Tuning a nanobody against the cation transport regulator ChaB

The target, ChaB from Bosea psychrotolerans: MPYRLLEDLPESVRAHLPPHAQEIYRAAFNSAWANYSDENGQRHEERAHRVAWAAVKHKYRKEGAAWVAR

The starting nanobody: QVQLQESGGGLVQAGGSLRLSCAASGSTSNIFSMGWYRQAPGKEREFVATIRRRGSTYYADSVKGRFTISRDNAKNTVYLQMNSLKPEDTAVYYCAVLSLDFSSGDGVYKYWGQGTQVTVSS

Predicted structure:
Amino acid sequence: MPYRLLEDLPESVRAHLPPHAQEIYRAAFNSAWANYSDENGQRHEERAHRVAWAAVKHKYRKEGAAWVAR
Amino acid sequence: QVQLQESGGGLVQAGGSLRLSCAASGSTSNIFSMGWYRQAPGKEREFVATIRRRGSTYYADSVKGRFTISRDNAKNTVYLQMNSLKPEDTAVYYCAVLSLDFSSGDGVYKYWGQGTQVTVSS
């Protein structure tokens, strides 16, 4: 299921990423979810999370306990 | 770290029912998916069912209509109700969970239980 709003994102995303990184996460997750066949329900969601995380890391890096824009 | 404890396996006659449980402990707040896999002797481990944190479910075709996955979010426990069991359902059943961890490079982690034996006799 795609995430319609930032508030729908997993709590770990909401609690640890700044708002713009959350928007990147949401958009990349939804795109990956829409573009992959569901061969295995657990793998489909896993892949979408991995793609979303990679997209965030492209623009953000961890600095101490915080994620900051590059 | 997530630790998983399966229970509820055993011996049952064909047509019978069993209910498996898997309790997750440790860093459970970041679990986004819980599910079941099974492995029969001489075969590869196969997907059975999964439930997302938000409640949507997905089943392998071979168990659809006979098995029901559910979860208790307060207990971080997933259940598999297995009805109309057949000898071909005989396998070790494994609980698997997916978790998010943004303190590491991978972000997504998969954890496995030790398995519980289900044997269906004719």

The site is mostly helical. The binder's CDR3 covers a hydrophobic patch around target Val13, Tyr25 and Trp53 and reaches His49 and Arg50. CDR1, CDR2 and the framework gather around a polar stretch of the target, including Gln42, Glu45 and Glu46. All structures and effects on binding here come from a prediction model, not from experiments. Each trial alters the best binder so far, called the parent, and is compared with it.

Trial 1 puts glutamine in place of Phe102 and glutamate in place of Val108, both in CDR3. Predicted affinity is far lower. In the parent, Phe102 occupies the hydrophobic patch and Val108 lies against target His49 and Arg50. The variant cannot be placed reliably, so its contacts are unknown.

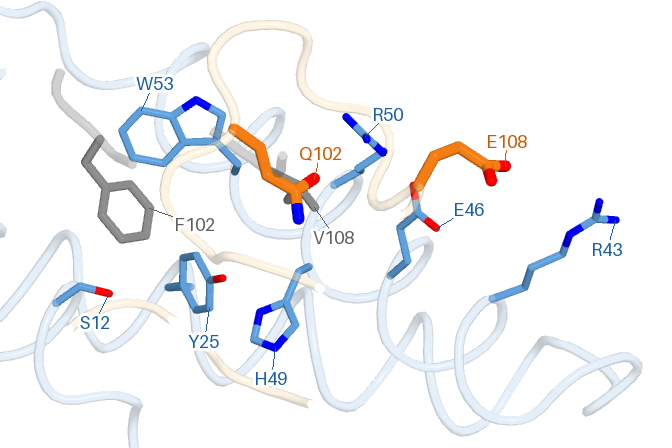
Gln102 and Glu108 laid onto the parent's pose near target Tyr25, His49, Arg50 and Trp53, with old side chains gray, new ones orange and target residues blue. Dashes in these pictures mark polar contacts in a single prediction; a bond that most other predictions lack is treated as absent in the text.

Trial 2 tries glutamate in place of Val108 alone, which is computed to be strongly unfavorable. Again no dependable binding mode emerges, so this change is damaging by itself. Despite the nearby target Arg50, the position probably cannot accommodate a partly buried carboxylate.

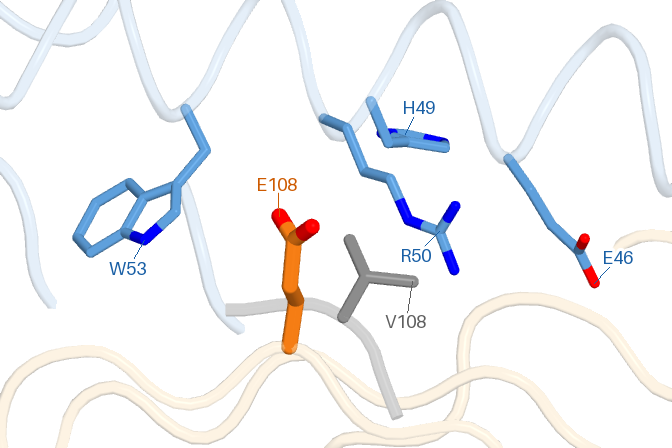
Glutamate in place of Val108, with target Glu46, His49, Arg50 and Trp53.

In trial 3, asparagine in place of Arg54 in CDR2 leaves predicted affinity about the same. The arginine only grazes target Tyr3 and Asp8, while asparagine rests against Met1, apparently an even exchange.

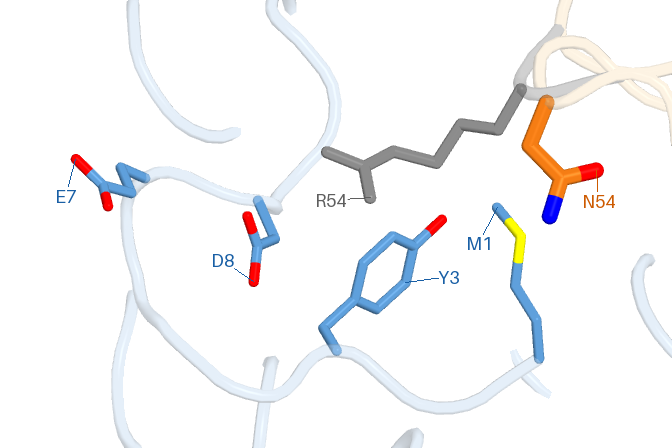
Asparagine in place of Arg54, near target Met1, Tyr3 and Asp8.

Trial 4, histidine in place of Ser33 in CDR1, is computed to be neutral. Serine's hydrogen bond to target Gln42 gives way to one with Glu45, and the ring touches both residues. Gains and losses elsewhere seem to balance too.

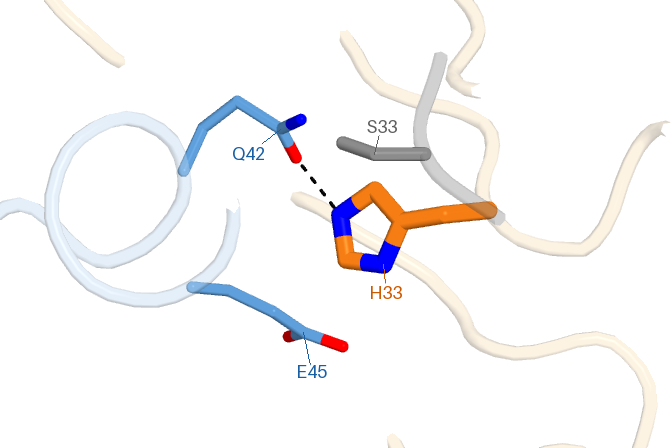
Histidine in place of Ser33, beside target Gln42 and Glu45.

Trial 5 sets methionine in place of Phe102, and predicted affinity hardly moves. Methionine keeps the ring's contacts with target Ser12, Val13, Tyr25 and Trp53, adding His16 and backbone hydrogen bonds to Ser12 and Trp67. Hydrophobic bulk seems to matter more here than aromaticity.

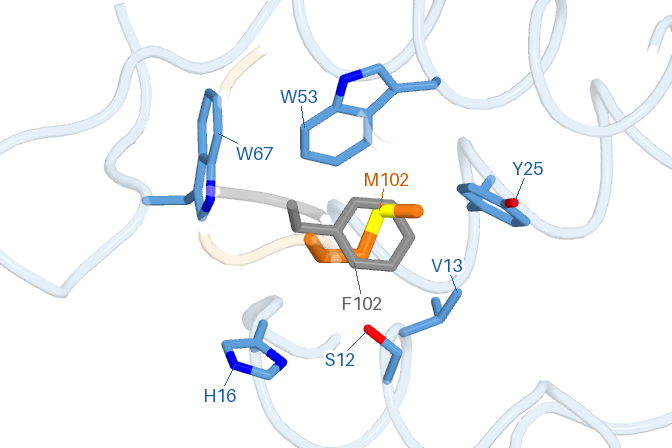
Methionine in place of Phe102, among target Val13, His16, Tyr25 and Trp53.

Trial 6 has serine in place of Asn30 and valine in place of Phe32, both in CDR1. The pair is predicted to stabilize the complex greatly and is carried forward. Position 30 draws back from target Ser12, while position 32 leaves Glu45 and Glu46, keeps His49 and gains Pro10. Binder Lys110 now forms a salt bridge with target Glu46. Removing the ring may free that acid for a better partner, though neither change is tested alone.

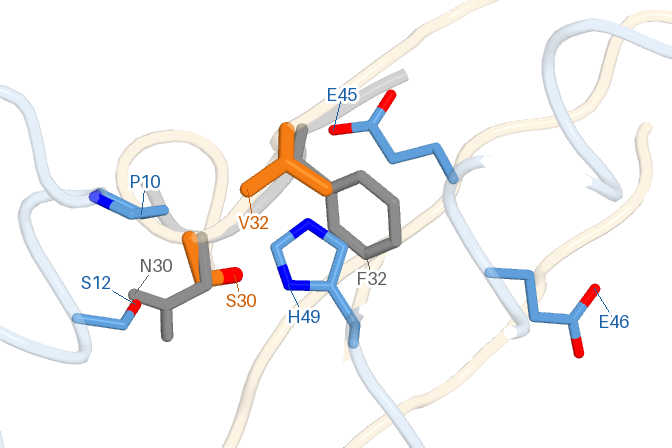
Serine in place of Asn30 and valine in place of Phe32, with target Pro10, Ser12, Glu46 and His49.

With isoleucine in place of Val32 and lysine in place of CDR3's Asp106 in trial 7, predicted affinity is much lower. Isoleucine keeps valine's partners, while lysine loses aspartate's faint contact with target Arg50 and Trp53. Binder Gly105 also loses its backbone hydrogen bond to Trp53. Crowding at 32 or positive charge near Arg50 could be responsible.

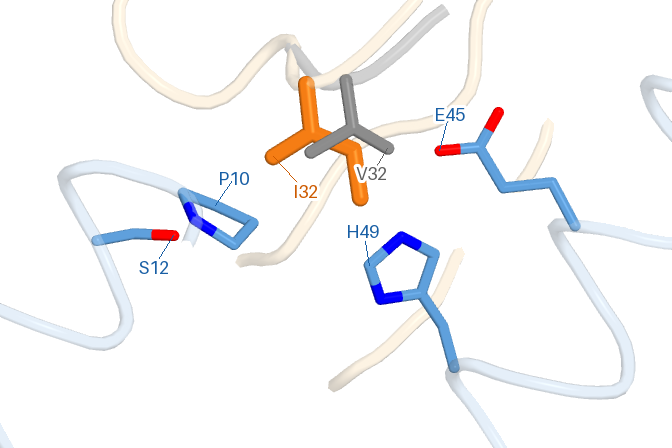
Isoleucine in place of Val32, near target Pro10 and His49.

Trial 8 introduces proline in place of Gly105 in CDR3. It is computed to be favorable and joins the parent. The backbone hydrogen bonds to target Trp53 and Lys57 persist, and binder Ser33 loses its bond to Gln42, so contacts do not explain the gain. Proline may stiffen the loop in its bound shape.

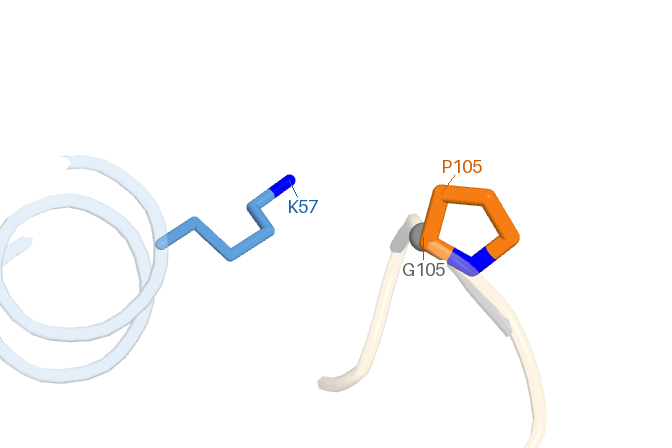
Proline in place of Gly105, beside target Lys57.

Arginine in place of Tyr58 in CDR2, trial 9, makes little difference to predicted affinity. Arginine retains target Trp33, trades Gly41 for Met1 and hydrogen-bonds to His44. The loss of binder Ser33's bond to target Glu45 may offset this.

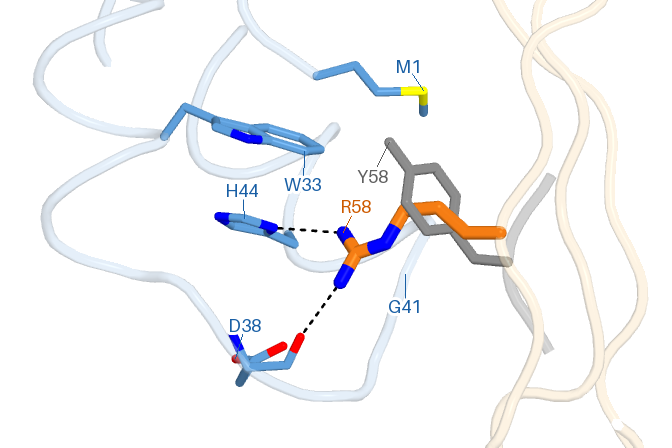
Arginine in place of Tyr58, with target Met1, Trp33, Gly41 and His44.

Trial 10 puts leucine in place of Thr50 in CDR2 and is computed to be roughly neutral. Threonine sits against target Gly41 and Gln42, whereas leucine only brushes Glu45. That packing appears dispensable in this parent.

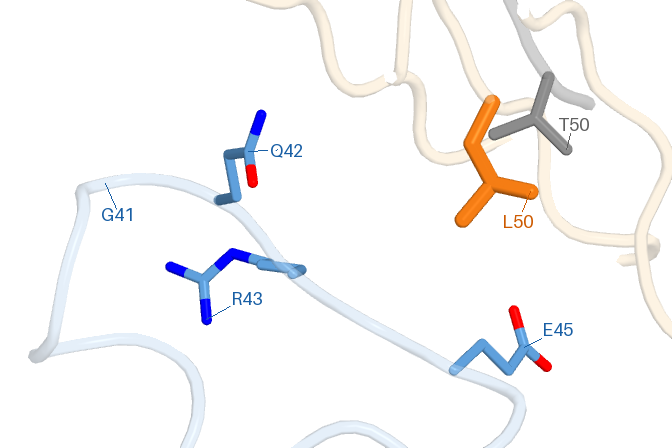
Leucine in place of Thr50, near target Gly41, Gln42 and Glu45.

Trial 11 combines isoleucine in place of Leu100 with glycine in place of Pro105, and is predicted to destabilize the complex. Isoleucine still meets target Pro10 and His49 but lacks the backbone hydrogen bond to Ser12, and position 105 loses its bonds to Trp53 and Lys57. A looser CDR3 would fit trial 8, although isoleucine may share the cost.

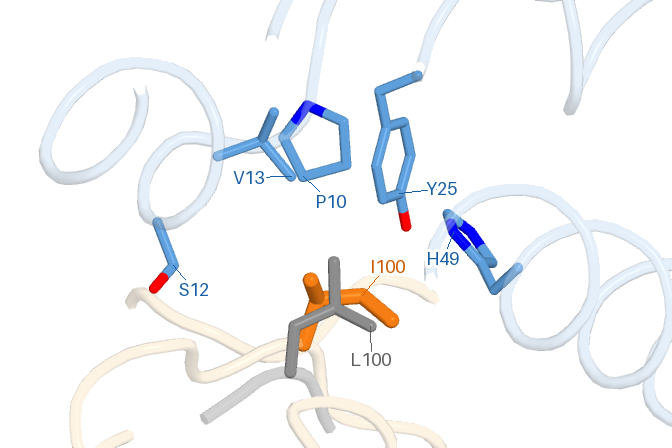
Isoleucine in place of Leu100, with target Pro10, Ser12 and His49.

In trial 12, phenylalanine stands in place of Arg52 in CDR2. Predicted affinity is higher, making this the new parent. Arginine's salt bridge to target Glu45 and hydrogen bond to Tyr3 disappear, and the ring settles among Met1, Trp33, Gly41 and Glu45. Binder Ser33 regains hydrogen bonding to Gln42. Covering this partly nonpolar surface seems worth more than the ion pair.

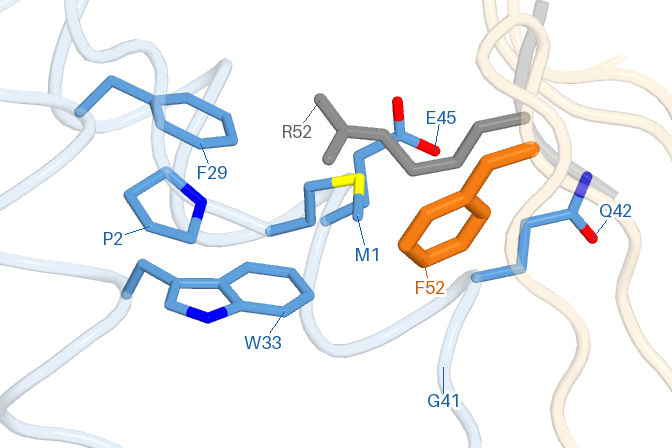
Phenylalanine in place of Arg52, among target Met1, Trp33, Gly41 and Glu45.

Trial 13, histidine in place of Val97 at the base of CDR3, is computed to be highly unfavorable. Valine scarcely reaches target Gln42, and histidine has no lasting contact. Binder Thr50, Arg54 and Leu100 lose hydrogen bonds to the target, suggesting that the larger, polar side chain disturbs the loops' support.

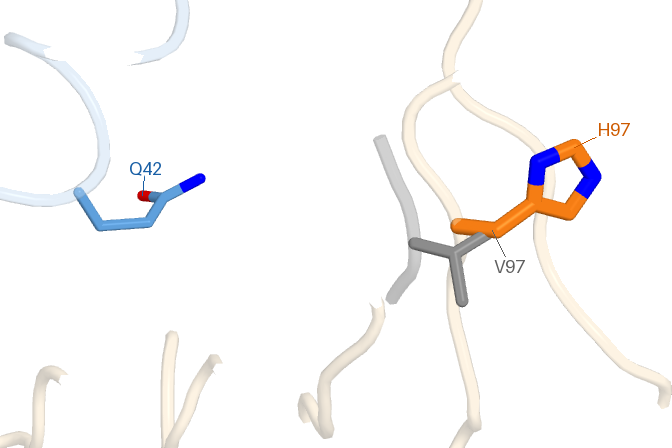
Histidine in place of Val97, near target Gln42.

Trial 14 pairs isoleucine in place of Thr50 with isoleucine in place of CDR3's Leu98, and predicted affinity is far lower. Both positions lose contact with target Gln42, as do binder Ser33's hydrogen bonds. The binder shifts, and a new salt bridge from its Arg54 to target Asp8 evidently fails to compensate.

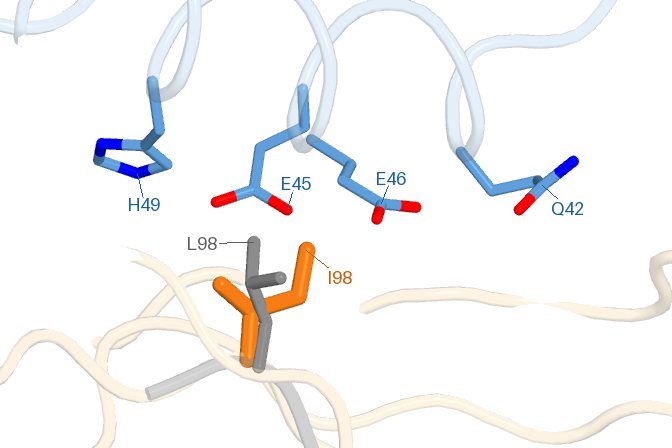
Isoleucine in place of Leu98, with target Gln42, Glu45, Glu46 and His49.

Trial 15 returns phenylalanine in place of Val32 and arginine in place of Phe52. Together they are predicted to destabilize the complex severely. The ring at 32 again lies against target Glu45, Glu46 and His49. Arg52 recovers its salt bridge to Glu45, but binder Ser33 loses bonds to Gln42 and Glu45. This agrees with trials 6 and 12 without dividing the blame.

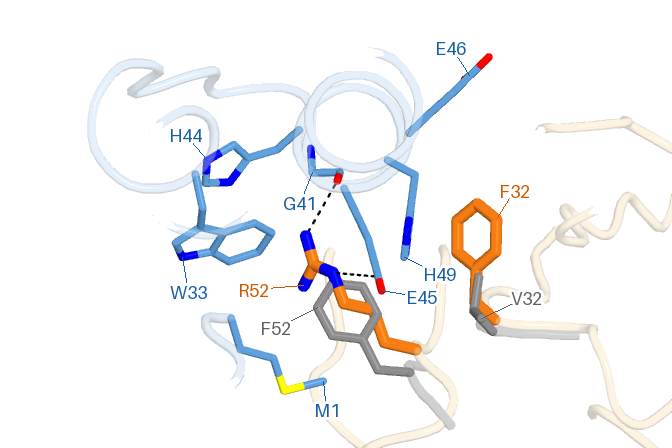
Phenylalanine in place of Val32 and arginine in place of Phe52, with target Trp33, Glu45, Glu46 and His49.

Valine in place of Ser30 and phenylalanine in place of Leu98 make up trial 16, which is computed to be very unfavorable. Position 30 loses its slight touch on target Ser12. The ring at 98 meets His49 instead of Gln42, and binder Ser33 again lets go of Gln42, a plausible source of the penalty.

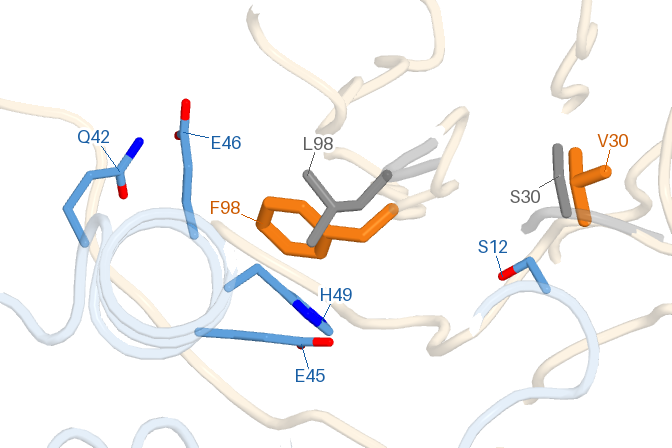
Valine in place of Ser30 and phenylalanine in place of Leu98, with target Ser12, Gln42 and His49.

Trial 17 uses arginine in place of Val32 and tryptophan in place of Gly107 in CDR3. Predicted affinity is much lower. Tryptophan adds contacts with target Val13, His16, Leu17 and Trp53, yet arginine keeps only Pro10, and binder Arg54 and Leu100 lose hydrogen bonds. Either bulky residue could be straining the fit.

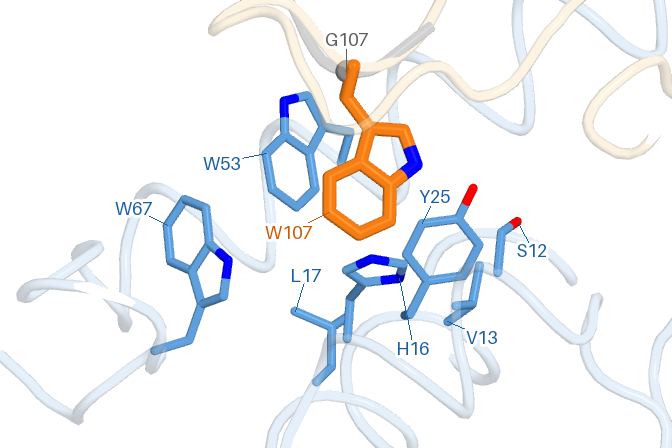
Tryptophan in place of Gly107, among target Val13, His16, Leu17 and Trp53.

In trial 18, histidine in place of Leu98 is predicted to destabilize the complex greatly. Leucine spans target Gln42, Glu45 and Glu46, while histidine engages only Glu46, albeit with a hydrogen bond. Binder Ser33 loses its bonds to Gln42, as in every variant at 98, suggesting that leucine's shape holds this region in register.

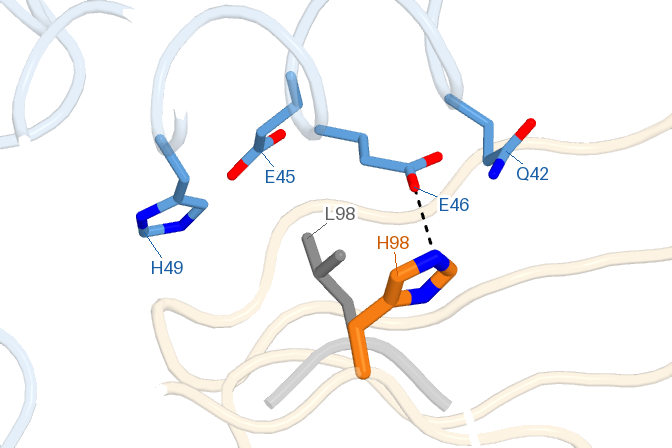
Histidine in place of Leu98, with target Gln42, Glu45 and Glu46.

The best design comes from trial 12. It carries Ser30, Val32, Phe52 and Pro105, has a confidently modelled interface, and has far higher predicted affinity than the start.

Its sequence: QVQLQESGGGLVQAGGSLRLSCAASGSTSSIVSMGWYRQAPGKEREFVATIFRRGSTYYADSVKGRFTISRDNAKNTVYLQMNSLKPEDTAVYYCAVLSLDFSSPDGVYKYWGQGTQVTVSS

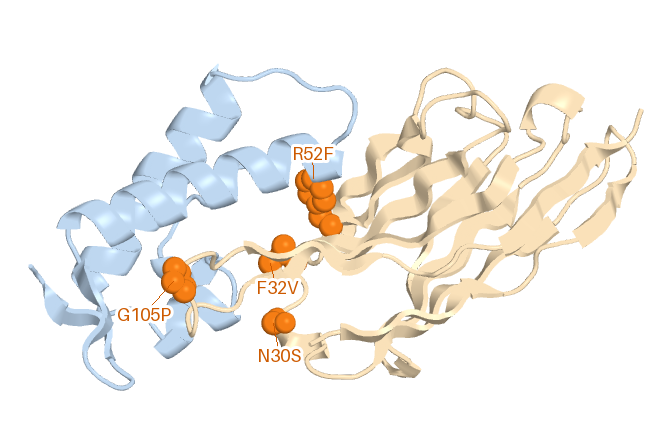
The final complex, with the target pale blue, the binder pale orange and side chains that differ from the start as orange spheres.

The predictions favor a binder that covers ChaB's hydrophobic patch with phenylalanine or methionine at 102, with Leu100 and Val108 against target His49 and proline at 105 probably steadying the loop. Along the polar stretch they favor leucine at 98, hydrogen bonds from binder Ser33, Tyr37 and Thr50 to target Gln42, and binder Lys110 paired with target Glu46. A compact valine at 32, tested together with serine at 30, suits the surface by target Pro10, and phenylalanine at 52 suits target Met1 and Trp33. Positions 33, 50, 54 and 58 each tolerate the single change tried there, without gain.

The predictions disfavor glutamate at 108, histidine at 97 and replacement of Leu98. Larger residues at 32 also look unwelcome, although each is tried alongside another change. New contacts tend not to raise predicted affinity when they come at the cost of the hydrogen bonds around target Gln42.